How does a nanobody grip a helical surface where aromatic and small nonpolar side chains sit among arginines, aspartates and glutamates? It has to cover the greasy parts without stranding charges away from water. The target here is a DUF2383 domain-containing protein.

Target sequence: MKYSEKISNRLNNLLTRTYDAEKGYKLAQDKVDNPTVKKFLADKVQQRYNFGHELKKEIQTFGELPEKGGSIKGDLHRTWMNFTTTFTSDDTERILEEVERGEKASLEEYNEIINDDDMALAPSTENMLKKHRNEIKEALNNAKTYEEAVS

Starting nanobody: QVQLVESGGGLVQAGGSLRLSCAASERTSSIDIMGWFRQAPGKEREFVAAIELRDGITDYADSVKGRFTISRDNNKNTISLQMNSLKPEDTAVYYCAALEGLLFGIGEYAFKHWGQGTQVTVSS

The two are predicted to dock like this:
Amino acid sequence: MKYSEKISNRLNNLLTRTYDAEKGYKLAQDKVDNPTVKKFLADKVQQRYNFGHELKKEIQTFGELPEKGGSIKGDLHRTWMNFTTTFTSDDTERILEEVERGEKASLEEYNEIINDDDMALAPSTENMLKKHRNEIKEALNNAKTYEEAVS
Amino acid sequence: QVQLVESGGGLVQAGGSLRLSCAASERTSSIDIMGWFRQAPGKEREFVAAIELRDGITDYADSVKGRFTISRDNNKNTISLQMNSLKPEDTAVYYCAALEGLLFGIGEYAFKHWGQGTQVTVSS
Repeated sequence: MKYSEKISNRLNNLLTRTYDAEKGYKLAQDKVDNPTVKKFLADKVQQRYNFGHELKKEIQTFGELPEKGGSIKGDLHRTWMNFTTTFTSDDTERILEEVERGEKASLEEYNEIINDDDMALAPSTENMLKKHRNEIKEALNNAKTYEEAVS
Repeated sequence: QVQLVESGGGLVQAGGSLRLSCAASERTSSIDIMGWFRQAPGKEREFVAAIELRDGITDYADSVKGRFTISRDNNKNTISLQMNSLKPEDTAVYYCAALEGLLFGIGEYAFKHWGQGTQVTVSS
């Protein structure tokens, strides 16, 4: 497999997960009544949209096609909608716990690429990935702070 | 890390039944969703059934609805898939999978933990 295909496959995995996270933040934002937490979640919707745009541009510089949507397709879309009915409007703490878990997973996914000694990263790719990772780490820390405040 | 071990596969005649089991490691408190996927030769892996472990809500692919039942035992960190009225089209390798979190989607790539798979063969 060519390097351009290898790196683009890894970036497309992140892109797919970025679309999923954007949808998750939108759903969380709609479920939460606390205005401070709602604002935080809305800011993360925009952040993930921006991450998606940057990932698509980087994949295109390798001459590859960006994924167009998230991982939730077909029967799984209905399943996700059914399972998200368990989130109630008064359960802000649970929603923030879910955000923390999602952000921890996102950090691991980014670090797996950044810290892979067998994958040489171009400076532009490495800088973008580190920028995203640092913003995800900040979001995780903020989610923990809000969770403590509402618990 | 979460480790998943499937069991219960085998050879069965059409119209028969099988029960698959999947045992997860002791980290089930961090797992929100467990489910089953399957892959037939020459086909892409497809969703079969899932259970949300907090409230016990289940869902199924249309192709197995009414024939398959997913269930859980949280004390043993085990889920099961009861497969009734089996058809030759159900022949596949069945994979147990687990996902930590619900909010950021439950697409196939969001499932981070996978078993080795167990073969189910339905003869006509």

Residues are numbered sequentially along each chain, not by an antibody scheme. All structures and outcomes come from computer prediction, and nothing has been measured at the bench.

The first mutant puts proline in place of the binder's Gly107, in CDR3, and is predicted to weaken binding sharply. The glycine only grazes target Ser71, Ile72 and Leu76, and the mutant cannot be placed reliably. Proline restricts the backbone, which may not suit the loop in this particular sequence. The starting design stays.

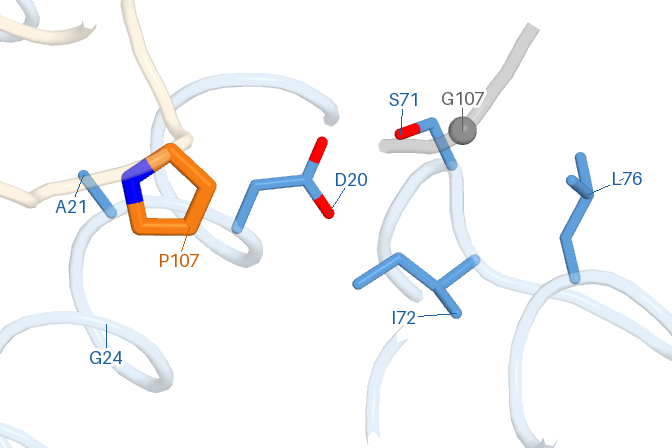
Proline in place of Gly107, overlaid on the earlier pose near target Ser71, Ile72 and Leu76, with the old side chain gray, the new one orange and target residues blue. The close-ups each come from a single predicted structure, whose polar contacts are dashed; the text goes by what most predictions agree on, which may be fewer bonds.

Asparagine in place of Asp59 (CDR2), with alanine in place of Gly101 (CDR3), is expected to hurt badly. Asp59 hydrogen-bonds to target Thr79 and Asn82, while Gly101 brushes target Glu98 and Arg101. Trading an acceptor oxygen for an amide donor could upset those bonds, but with no dependable modelled complex, neither mutation can be singled out. Both are dropped.

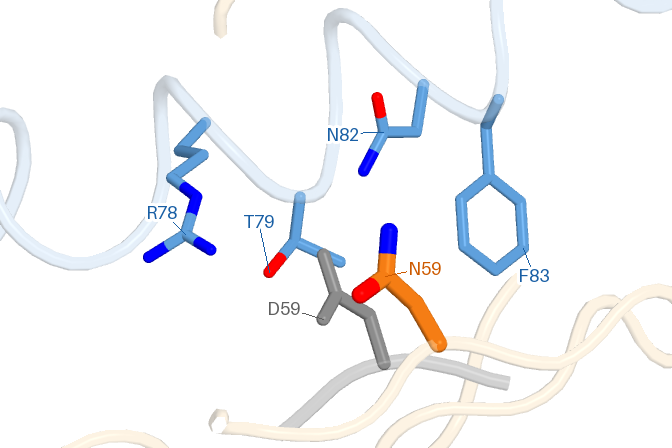
Asparagine in place of Asp59, near target Thr79 and Asn82.

With valine in place of Ala50 (CDR2) and asparagine in place of Tyr109 (CDR3), predicted binding is improved. Valine keeps alanine's contact with target Phe83 and offers more nonpolar surface. Tyrosine merely rested against target Ser71, whereas asparagine hydrogen-bonds to target Asn13, Thr16 and Ser71 and touches Arg17. A small amide plausibly suits this polar patch, though the credit may be shared. This becomes the best design so far.

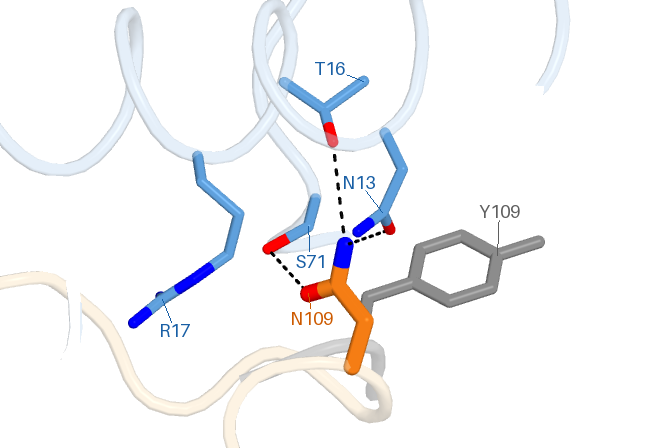
Asparagine in place of Tyr109, with target Asn13, Thr16, Arg17 and Ser71.

Alanine in place of Asp32 (CDR1), plus valine in place of Asp55 (CDR2), is predicted to strengthen binding. Asp32 had a salt bridge to target Arg101 but also lay near the like-charged Glu98, and alanine makes no lasting contact. Asp55 sat against target Thr86, which valine only skims. The benefit may come from shedding awkward negative charge. Both mutations carry forward.

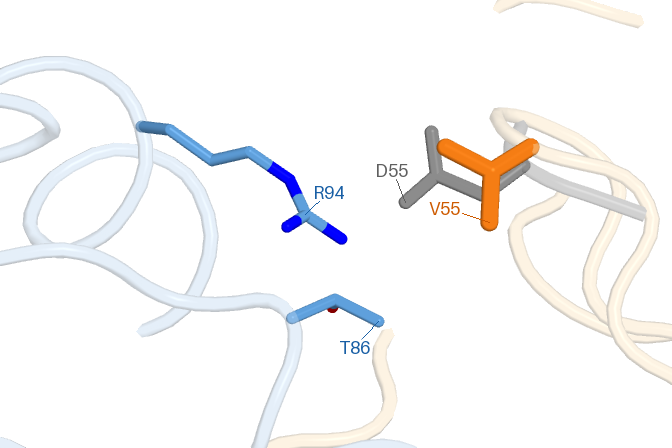
Valine in place of Asp55, near target Thr86 and Arg94.

Leucine in place of Asp59, with tryptophan in place of Gly105 (CDR3), is expected to give a much weaker binder. No credible pose emerges. Leucine cannot make aspartate's hydrogen bond to target Thr79, and an indole may not fit where glycine slips past target Arg17, Asp20, Ile72 and Trp80. Neither is kept.

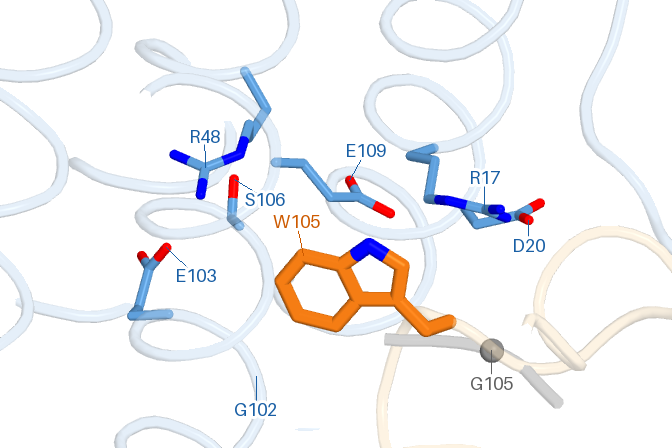
Tryptophan in place of Gly105, near target Arg17 and Asp20.

Within CDR3, aspartate in place of Glu100 and histidine in place of Gly101 are together predicted to improve binding. Aspartate retains the backbone hydrogen bond to target Arg101, although it lies near the target's acidic Glu108. Histidine lies against target Arg101 and Gly102 and hydrogen-bonds to Arg17, where glycine had hardly any contact. A ring that can both fill space and form polar bonds seems a good match. This is now the best design so far.

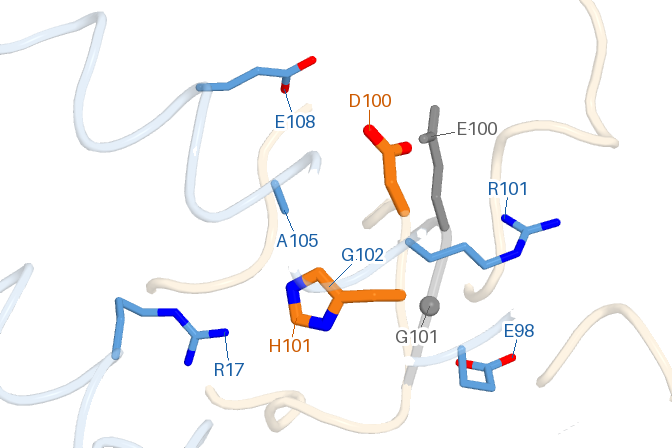
Aspartate in place of Glu100 and histidine in place of Gly101, with target Arg17, Arg101, Gly102 and Glu108.

Glycine in place of Leu103 (CDR3), alongside aspartate in place of Gly107, is predicted to impair binding severely. Leu103 nestles against target Gly24, Ala28, Glu98 and Val99, so removing it presumably leaves a hole, while the aspartate brings charge toward target Ile72 and Leu76. The mutant has no trustworthy pose to settle the cause, and it is discarded.

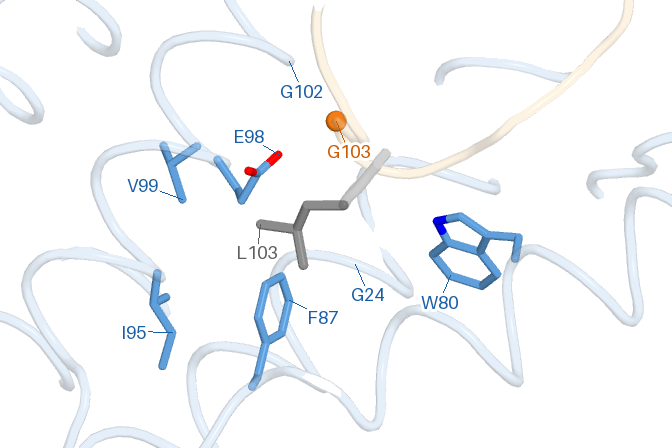
Glycine in place of Leu103, near target Gly24, Glu98 and Val99.

Predicted binding is greatly reduced by phenylalanine in place of His101 and isoleucine in place of Phe104 (CDR3). The pose shifts, and the binder's Phe101 meets target Trp80 and Phe83 instead of Arg17, Arg101 and Gly102. Isoleucine still reaches target Ala21 and Tyr25 but loses Gly102, Glu103 and the backbone bond to Arg17. The loop apparently seats differently, and both mutations are dropped.

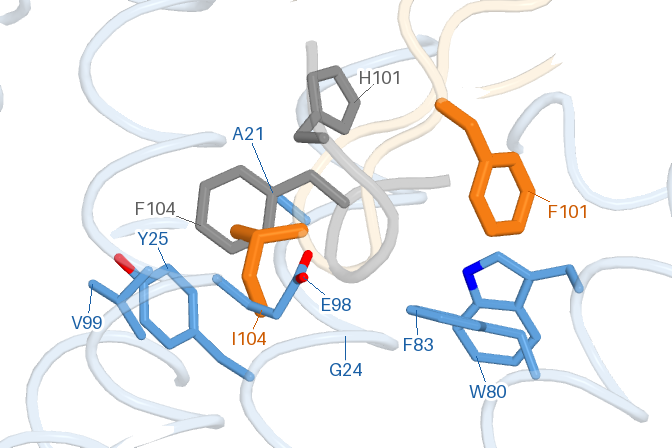
Phenylalanine in place of His101 and isoleucine in place of Phe104, with target Ala21, Tyr25, Trp80 and Phe83.

Two other CDR3 mutations, phenylalanine in place of Leu102 and threonine in place of Ile106, are expected to hurt considerably. Phenylalanine keeps leucine's contacts with target Phe83, Thr84 and Phe87. Threonine stays against target Trp80 and hydrogen-bonds to the Leu76 backbone, but lets go of Thr79. Crowding or lost nonpolar surface could be responsible, though the contacts hardly explain so large a drop. Neither is retained.

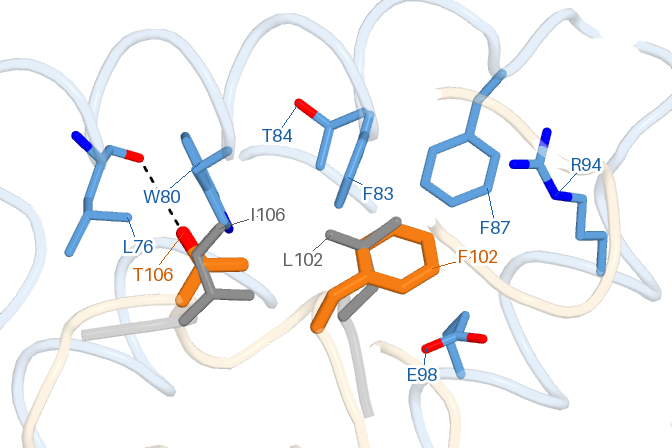
Phenylalanine in place of Leu102 and threonine in place of Ile106, with target Leu76, Trp80, Phe83 and Phe87.

Tyrosine in place of Ser30 (CDR1) leaves predicted binding essentially unchanged. Both residues hydrogen-bond to target Arg101 through their backbone, so the side chain probably matters little. Serine stays.

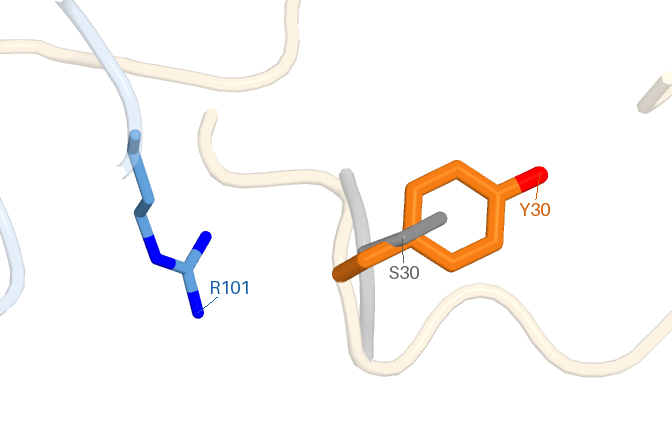
Tyrosine in place of Ser30, beside target Arg101.

Isoleucine in place of Val50 makes no real difference to predicted binding. Either branched side chain touches target Phe83, and the extra carbon appears to add nothing. Valine stays.

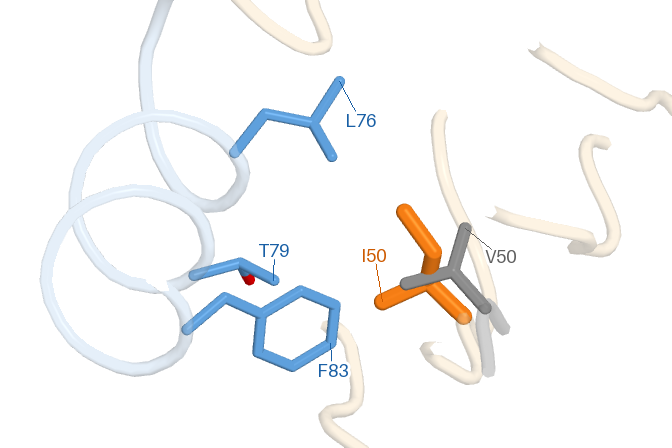
Isoleucine in place of Val50, near target Leu76, Thr79 and Phe83.

A mutant with aspartate in place of Arg54 (CDR2) and glutamate in place of His101 is expected to be a far weaker binder. Arg54 lay against target Arg94 despite their matching charges, and the shorter aspartate loses touch. Glutamate forms a salt bridge with target Arg17 and still meets Arg101 and Gly102. That looks attractive, but the lost Arg54 contact or the cost of burying a charge may outweigh it. The pair is dropped.

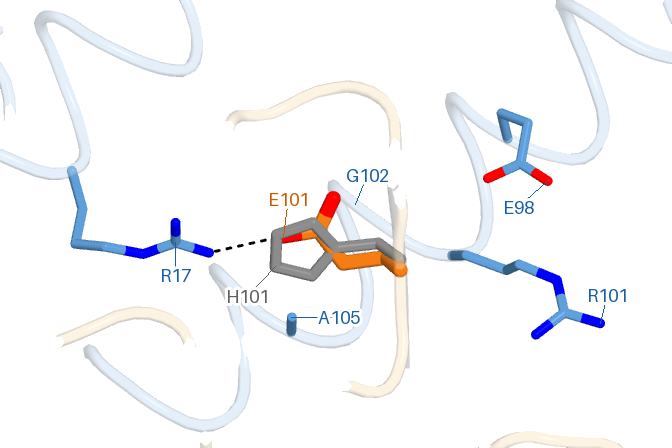
Glutamate in place of His101, with target Arg17, Glu98, Arg101 and Gly102.

Tryptophan in place of Phe104, with tyrosine in place of Asn109, is predicted to weaken binding. The indole adds contacts with target Gly24 and Val99, but the backbone bond to Arg17 disappears. Tyrosine gives up the hydrogen bonds to target Asn13 and Ser71 and only brushes Arg17. Extra bulk seems not to repay these polar losses, and the best design so far stands.

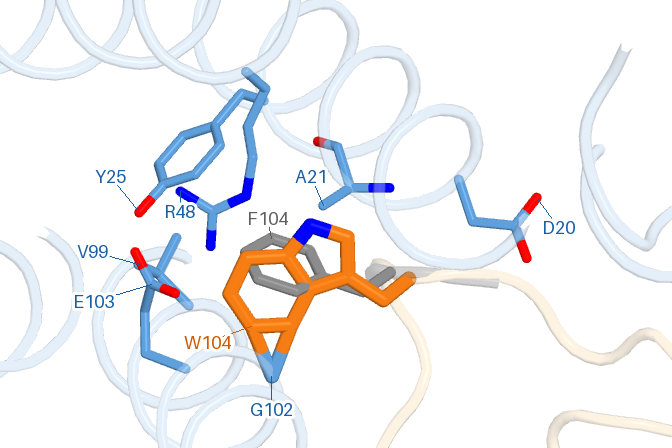
Tryptophan in place of Phe104, among target Ala21, Tyr25, Val99 and Glu103.

Valine in place of His101 and methionine in place of Gly105 are predicted to impair binding markedly. Valine still touches target Arg101 and Gly102 but cannot hydrogen-bond to Arg17. Methionine, for all its length, only grazes target Asp20 and Trp80, suggesting that it finds no pocket. Both are discarded.

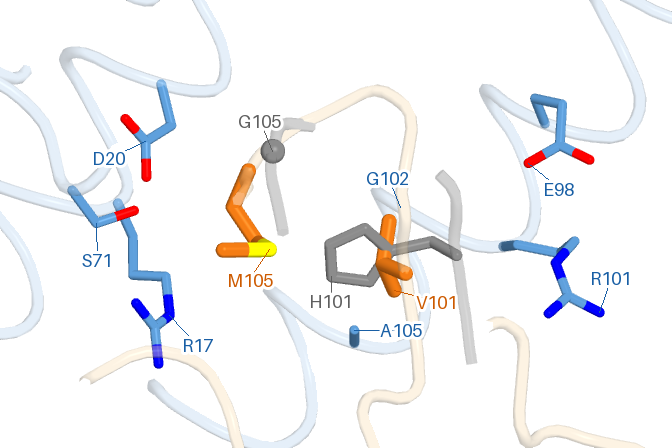
Valine in place of His101 and methionine in place of Gly105, with target Arg17, Asp20, Arg101 and Gly102.

With leucine in place of His101 and tyrosine in place of Asn109, predicted binding is much reduced. Leucine meets target Arg101 and Gly102, and tyrosine leans on Ser71, but the hydrogen bonds of both original side chains vanish. So do the backbone bonds from binder Ser29, Ser30 and Asp100 to target Arg101. Nonpolar contact looks a poor substitute here, and neither mutation is kept.

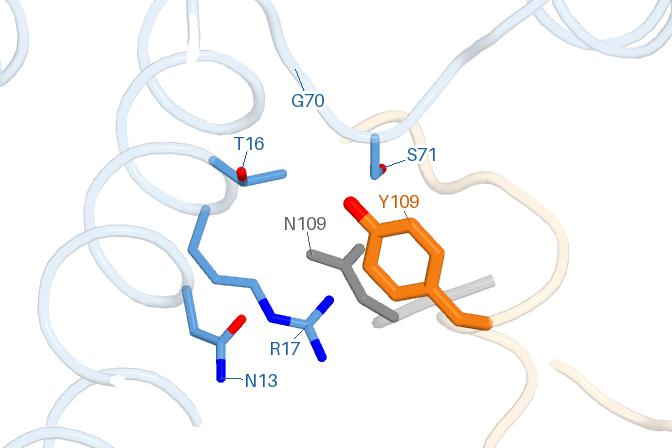
Tyrosine in place of Asn109, near target Asn13, Arg17 and Ser71.

Proline in place of Leu102, by itself, is expected to hurt a great deal. Lacking an amide hydrogen, proline plausibly cannot sustain the backbone bond to target Glu98, which is lost along with the Thr84 and Phe87 contacts. Binder Ile33, Val50 and Ile57 also come away from target Phe83, so the disruption spreads beyond CDR3. Leucine stays.

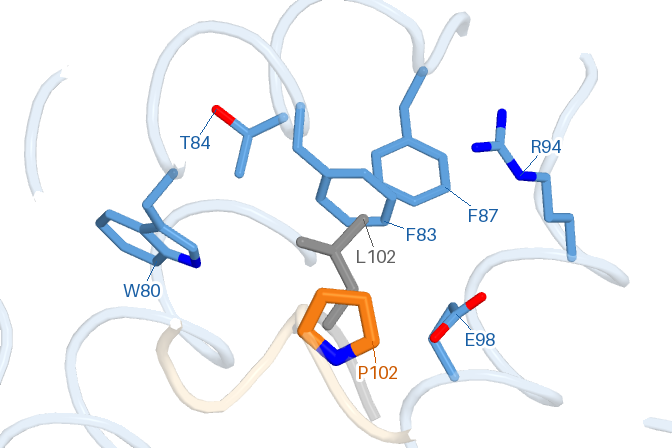
Proline in place of Leu102, with target Trp80, Phe83, Phe87 and Glu98.

Proline in place of Gly107, now made in the best design so far, is predicted to strengthen binding. The ring settles against target Ser71, which glycine only grazed, while binder Asn109 loses its hydrogen bond to that serine. The same mutation fared very poorly in the starting design. Perhaps the intervening mutations, including nearby Asn109, favor a loop shape that proline can hold, though the contacts cannot confirm this. It is kept.

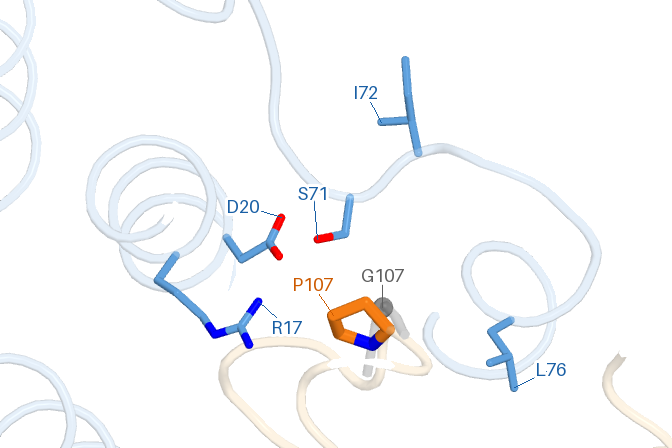
Proline in place of Gly107, near target Ser71, Ile72 and Leu76.

That mutant is the overall best, with a confidently modelled interface and far stronger predicted binding than the start. It carries Ala32, Val50, Val55, Asp100, His101, Pro107 and Asn109.

Final sequence: QVQLVESGGGLVQAGGSLRLSCAASERTSSIAIMGWFRQAPGKEREFVAVIELRVGITDYADSVKGRFTISRDNNKNTISLQMNSLKPEDTAVYYCAALDHLLFGIPENAFKHWGQGTQVTVSS

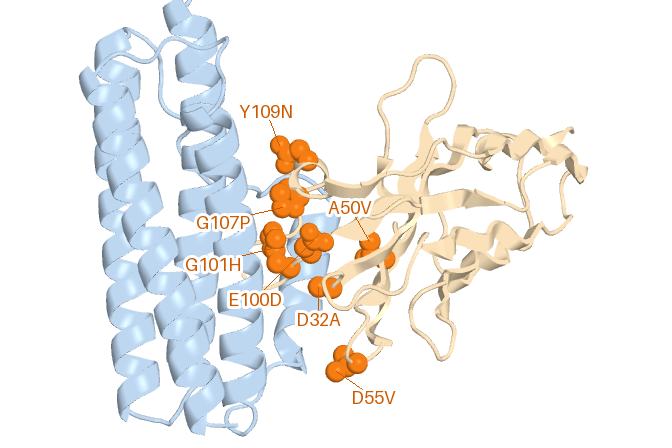
The final complex, with the target pale blue, the binder pale orange and side chains that differ from the start as orange spheres.

The predictions favor a nonpolar CDR3 core: binder Leu102 against target Phe83 and Phe87, Leu103 against Gly24, Ala28 and Val99, Phe104 against Ala21 and Tyr25, and Ile106 against Leu76 and Trp80. Backbone hydrogen bonds to target Trp80, Glu98 and Arg101 accompany it. Binder Ile33, Val50 and Ile57 also cover target Phe83, and valine or isoleucine serves at 50.

Around that core, they favor polar binder side chains: Asp59 for target Thr79 and Asn82, histidine at 101 beside target Arg101, and asparagine at 109, which ends up hydrogen-bonded to target Arg17. They also lean toward neutral residues at binder positions 32 and 55, glycine at 105, and proline at 107 only in a compatible loop.

The clearest thing to avoid is proline at binder position 102. Resizing the core side chains, adding bulk at 105, or replacing Asp59 or His101 also looks risky, although those mutations come in pairs and their individual costs remain uncertain.